Student: The target is shikimate kinase from Bombilactobacillus: MMDIVLTGFMGSGKTTIGPLLAQELRLPFFDLDVQIVQLTGCSIVELFEDGENYFRQKEQEVLQKVIKQPGVLALGGGTPTRPSNRELLRHSGAQIILLEAQIQTIWQRLQQTQVQRPLVQTKDQLVALKKQRQKNYQQVANLCVQTDNYTPQQVVKQIAEQVLILRGSENYRN
The starting nanobody, numbered sequentially, is: QVQLVESGGGLVQAGGSLRLSCAASGSFPRFSLMGWYRQAPGKQRELVAAIDYGGRTNYADSVKGRFTLSRDNAKNTVYLQMNSLKPEDTAVYYCNVPSIPNYWGQGTQVTVSS

Tutor: Every structure here is a model, and every binding outcome is predicted from those models rather than measured.

Student: What does replacing the binder's Asp52 with Arg, in CDR2, do?

Tutor: The mutant ranks far worse, so the starting design remains the current lead. Asp52 hydrogen-bonds to the target's Gln95 and rests against Asn142, Leu143 and Leu166. With Arg, the binder has no reliable placement; a long, positive side chain may not fit there.

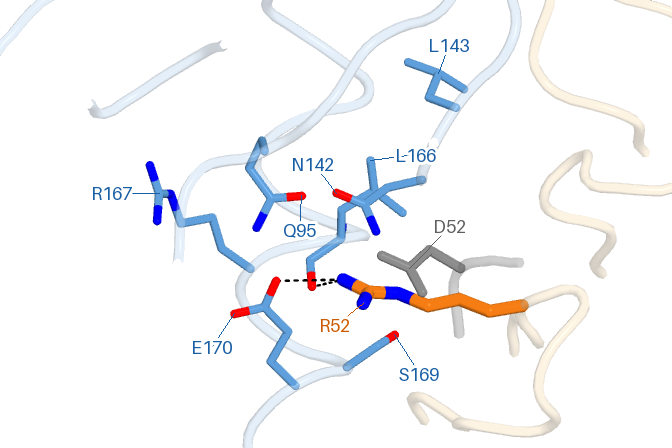
Asp52 to Arg near target Gln95, Asn142, Leu143 and Leu166, with the old side chain gray, the new one orange and target residues blue. Only one of the repeated predictions is pictured each time, with dashes for its possible hydrogen bonds; the text goes by what most predictions agree on, which may be fewer bonds.

Student: What about Pro98 to Asn in CDR3?

Tutor: Computed binding goes up, and this becomes the current lead. Pro lies against the target's Ile165, whereas Asn hydrogen-bonds to Gln158 and, through its backbone, to Gln162. A small amide seems to suit these polar neighbors.

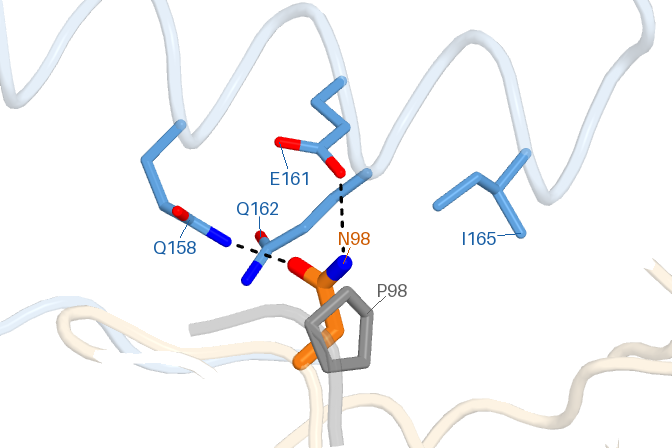
Pro98 to Asn beside target Gln158, Gln162 and Ile165.

Student: And Tyr53 to Leu in CDR2?

Tutor: It ranks higher and is carried forward. Both residues touch the target's Asn142 and share a backbone hydrogen bond with it. The difference appears in CDR1: binder Phe31 leaves target Gln138, Ala141 and Leu143, while binder Ser32 settles against Leu143 and Cys144, hydrogen-bonding to the latter's backbone. That rearrangement may explain the gain.

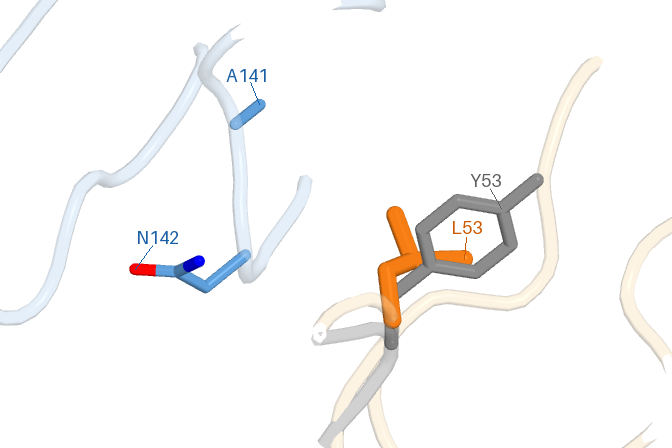
Tyr53 to Leu beside target Ala141 and Asn142.

Student: Suppose Ser32 goes to Asp and Arg56 to Gly?

Tutor: Predicted affinity is lower, so neither is kept. Asp32 still touches the target's Leu143 and Cys144 but loses the hydrogen bond. In CDR2, Gly56 gives up Arg's hydrogen bonds to target Gln95 and the Gly93 backbone. Either loss could matter.

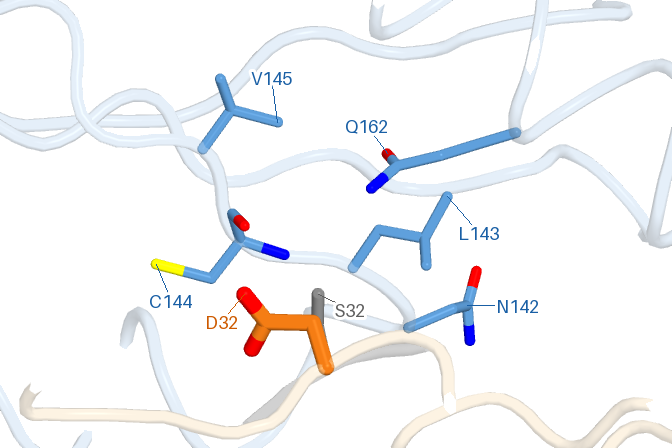
Ser32 to Asp beside target Leu143 and Cys144.

Student: How do Arg30 to Ile in CDR1 and Ser99 to Thr in CDR3 fare?

Tutor: The ranking hardly moves, and the current lead stays. Ile30 keeps Arg's contact with the target's Gln138 and adds Cys144, while Thr99, like Ser, only grazes Gln158. The added hydrophobic contact brings no evident net gain.

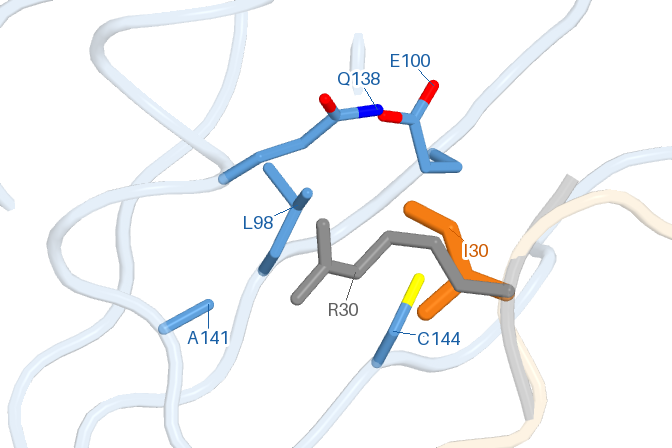
Arg30 to Ile near target Gln138 and Cys144.

Student: What happens with Arg56 to Leu?

Tutor: Computed binding is about the same, so Arg stays. Leu trades the hydrogen bonds to target Gly93 and Gln95 for contact with Arg167. Those bonds look dispensable, at least when another contact replaces them.

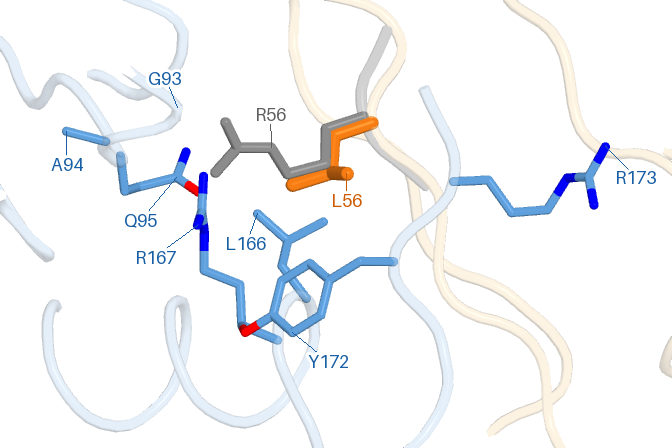
Arg56 to Leu near target Gly93, Gln95 and Arg167.

Student: What about Asn98 back to Pro, with Ile100 to Phe, both in CDR3?

Tutor: This mutant ranks lower and is dropped. Pro98 rests against target Gln162 and Ile165 but loses the Gln158 hydrogen bond. Phe100 keeps Ile's contact and backbone hydrogen bond with target Tyr150, exchanging Gln158 for Gln154. Binder Arg56 also nears the like-charged target Arg167. The earlier comparison makes Pro a suspect, but Phe may contribute.

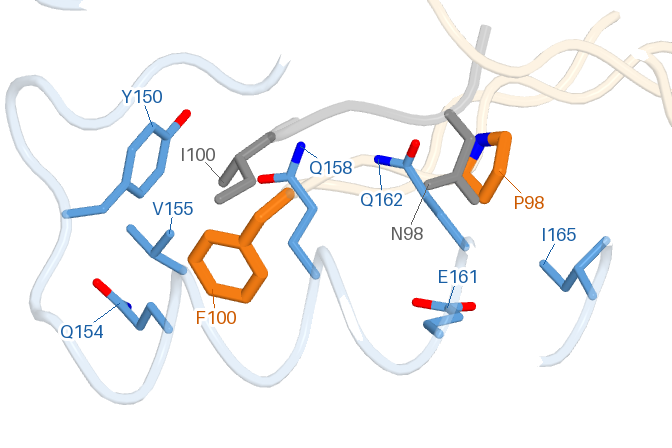
Asn98 to Pro and Ile100 to Phe near target Tyr150, Gln154, Gln158, Gln162 and Ile165.

Student: And Asn98 to Met?

Tutor: Predicted affinity is much lower, so Asn stays. Met lies against the target's Gln162 and Ile165 without Asn's hydrogen bonds, and binder Arg56 again approaches target Arg167. Nonpolar bulk appears a poor substitute for hydrogen bonding here.

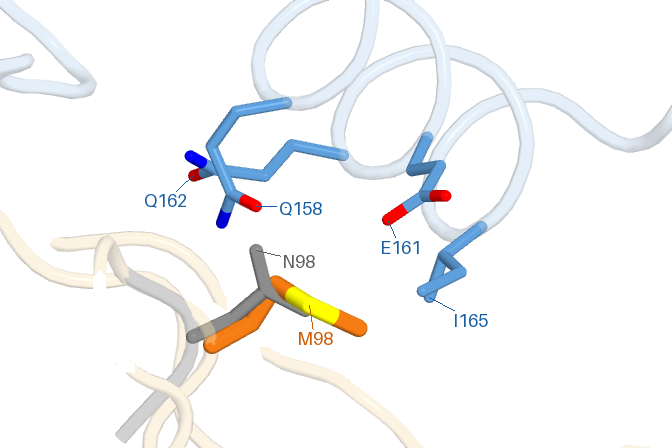
Asn98 to Met beside target Gln158, Gln162 and Ile165.

Student: What do Ala50 to Leu in CDR2 and Ile100 to Leu do together?

Tutor: The mutant ranks level with the current lead and is not adopted. Leu100 reproduces Ile's contacts with target Tyr150 and Gln158. Ala50 only brushes target Ile165 and Leu166; Leu50 meets Ile165 more fully, but binder Leu33 loses it. These and other nearby shifts may cancel out.

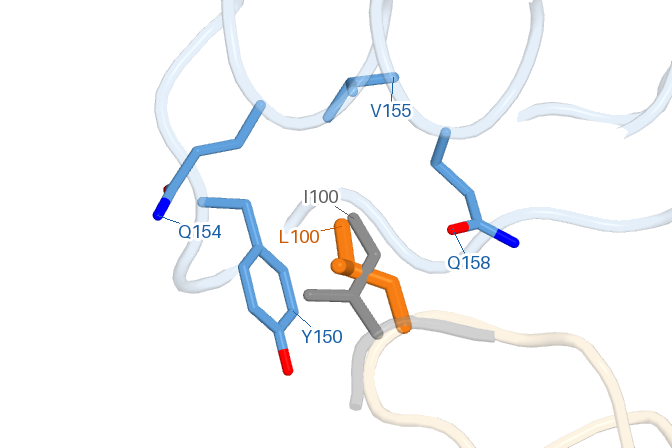
Ile100 to Leu beside target Tyr150 and Gln158.

Student: How about Leu53 to Ile?

Tutor: It ranks worse, and Leu stays. The contacts with target Asn142 survive, but binder Ser32 loses Leu143 and Cys144, including the hydrogen bond, while binder Phe31 moves onto Gln138 and Cys144. Branching nearer the backbone may disfavor the CDR1 arrangement seen with Leu.

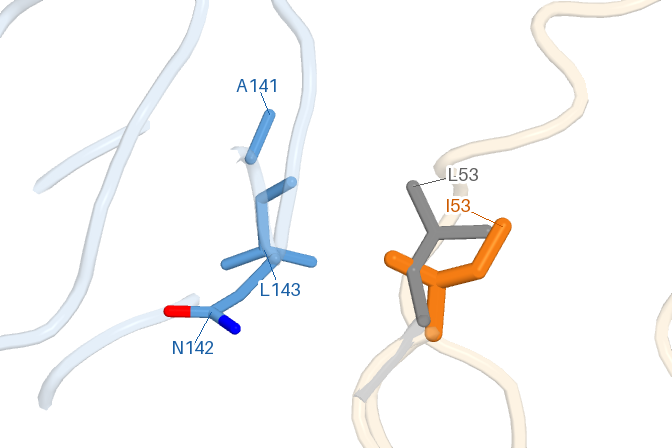
Leu53 to Ile beside target Asn142 and Leu143.

Student: What about Ala50 to Gly with Asn102 to His in CDR3?

Tutor: Computed binding goes down, so both are discarded. Gly50 retains only a faint contact with the target's Leu166. Asn102 skims target Gln158, whereas His hydrogen-bonds to Glu161. That new bond is not enough for the pair, though this mutant cannot separate their effects.

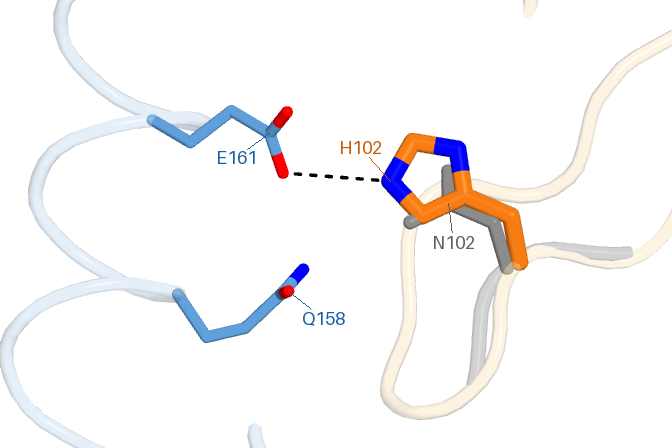
Asn102 to His near target Gln158 and Glu161.

Student: And Ser32 to Asp alone?

Tutor: It ranks lower, so Ser remains. Asp makes only slight contact with the target's Leu143 and Cys144 and lacks the hydrogen bond to the Cys144 backbone. Ser's hydroxyl can donate a hydrogen bond, which a carboxylate cannot. This replacement could account for the earlier drop alongside Gly56.

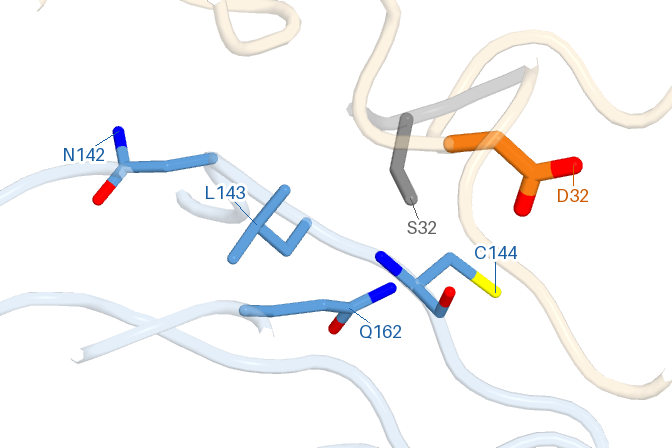
Ser32 to Asp near target Leu143 and Cys144.

Student: What happens with Pro29 to Ala in CDR1 and Asp52 to Leu?

Tutor: The mutant ranks much lower and is set aside. Neither Pro29 nor Ala29 holds a lasting target contact. Leu52 keeps Asp's contacts with target Asn142, Leu143 and Leu166 but cannot hydrogen-bond to Gln95. CDR1 also shifts, with binder Phe28 and Phe31 reaching target Cys144 as Ser32 leaves. Losing Asp is a plausible cause, but Ala could reshape the loop too.

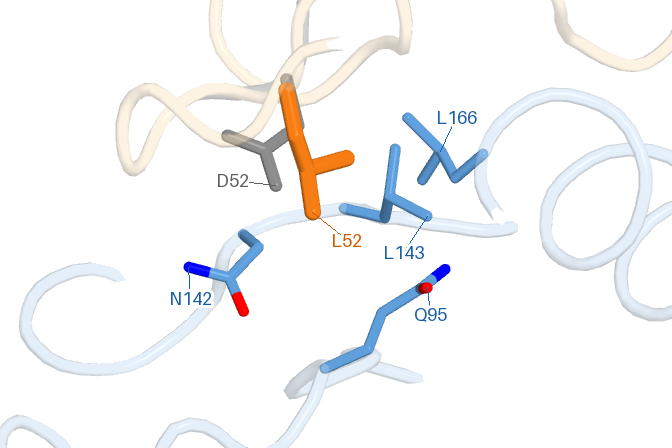
Asp52 to Leu among target Gln95, Asn142, Leu143 and Leu166.

Student: And Ala50 to Gly alone?

Tutor: Predicted affinity is lower, so Ala stays. Both residues only graze the target's Ile165 and Leu166, so the contacts don't explain it; Gly may loosen the backbone. His102 is therefore not needed to explain the earlier decline.

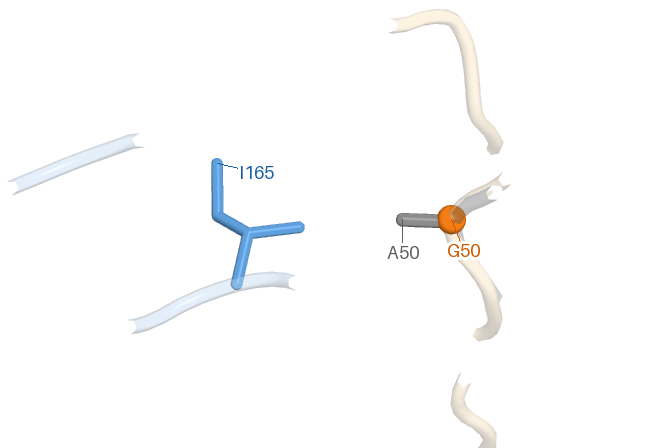
Ala50 to Gly near target Ile165.

Student: What about Pro29 to Phe with Phe31 to Thr, both in CDR1?

Tutor: Computed binding goes up, making this the current lead. Phe29 reaches the target's Gln138 and Cys144, where Pro had no steady contact. Position 31 stays off the target with either residue, and binder Asn98 gains contact with target Ile165. The new ring contact may help, but neither replacement can take sole credit.

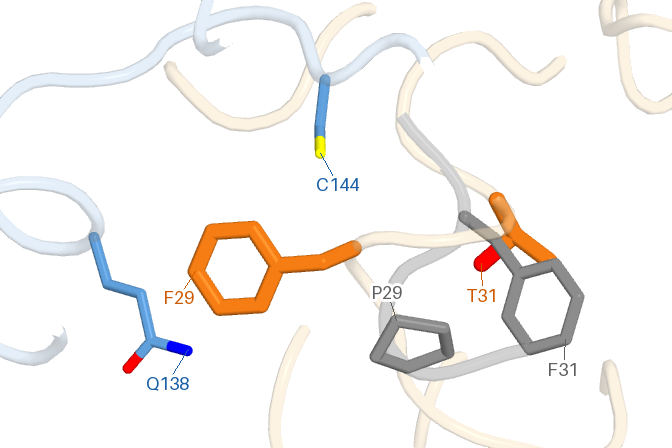
Pro29 to Phe and Phe31 to Thr near target Gln138 and Cys144, with the old binder laid onto the new pose.

Student: How does Phe29 to Leu compare?

Tutor: It ranks about the same, and Phe is retained. Leu keeps the contact with target Cys144 and loses Gln138, suggesting that neither the ring nor the Gln138 contact is essential.

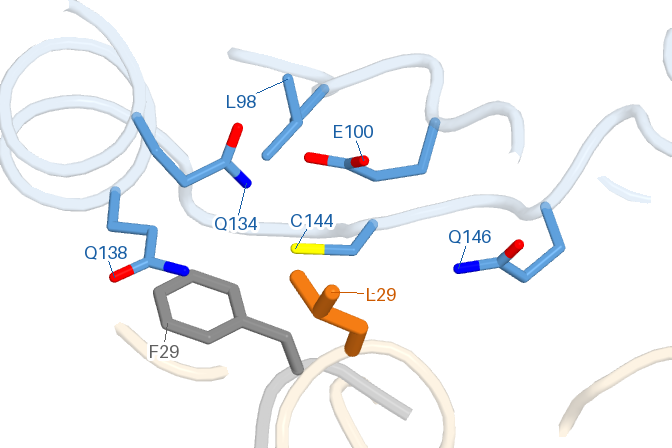
Phe29 to Leu near target Gln138 and Cys144.

Student: And Leu53 to Phe?

Tutor: Predicted affinity is far lower, so Leu stays. The contacts with target Asn142 persist, but binder Ser32 loses Leu143 and its hydrogen bond to Cys144, whose backbone now pairs with binder Thr31. Binder Phe29 slides from target Gln138 to Gln146. As with Tyr and Ile, a less favorable CDR1 arrangement may be responsible.

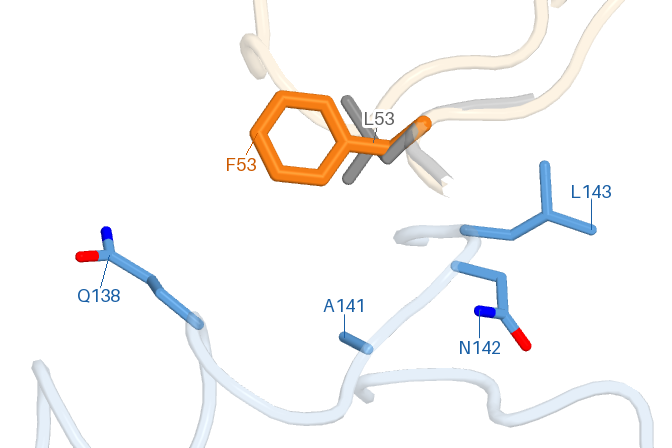
Leu53 to Phe near target Gln138, Asn142 and Leu143.

Student: Which design is best overall?

Tutor: The one carrying Pro29 to Phe, Phe31 to Thr, Tyr53 to Leu and Pro98 to Asn. It ranks far higher than the start, with a confidently predicted interface: QVQLVESGGGLVQAGGSLRLSCAASGSFFRTSLMGWYRQAPGKQRELVAAIDLGGRTNYADSVKGRFTLSRDNAKNTVYLQMNSLKPEDTAVYYCNVNSIPNYWGQGTQVTVSS

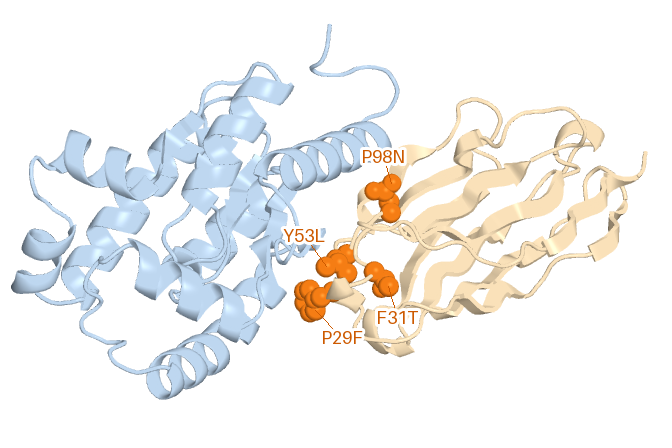
The final complex, with the target pale blue, the binder pale orange and side chains that differ from the start as orange spheres.

Student: What does this target want from a binder?

Tutor: The predictions favor hydrogen bonds arranged around a hydrophobic patch. Binder Leu33 covers target Leu143, Ile165 and Leu166. Around it, they favor a short, polar Asp52 facing target Gln95, a small Ser32 bonding to the Cys144 backbone, and Leu53 beside Asn142, apparently helping to position CDR1. In CDR3, they favor Asn98, which finally hydrogen-bonds to target Gln158, Glu161 and Gln162, with Ile or Leu at 100 against Tyr150. Phe or Leu suits position 29 near target Cys144, and position 56 accepts Arg or Leu.

They disfavor Arg and probably Leu at 52, Asp at 32, Gly at 50, Ile or aromatic rings at 53, and Pro or Met at 98.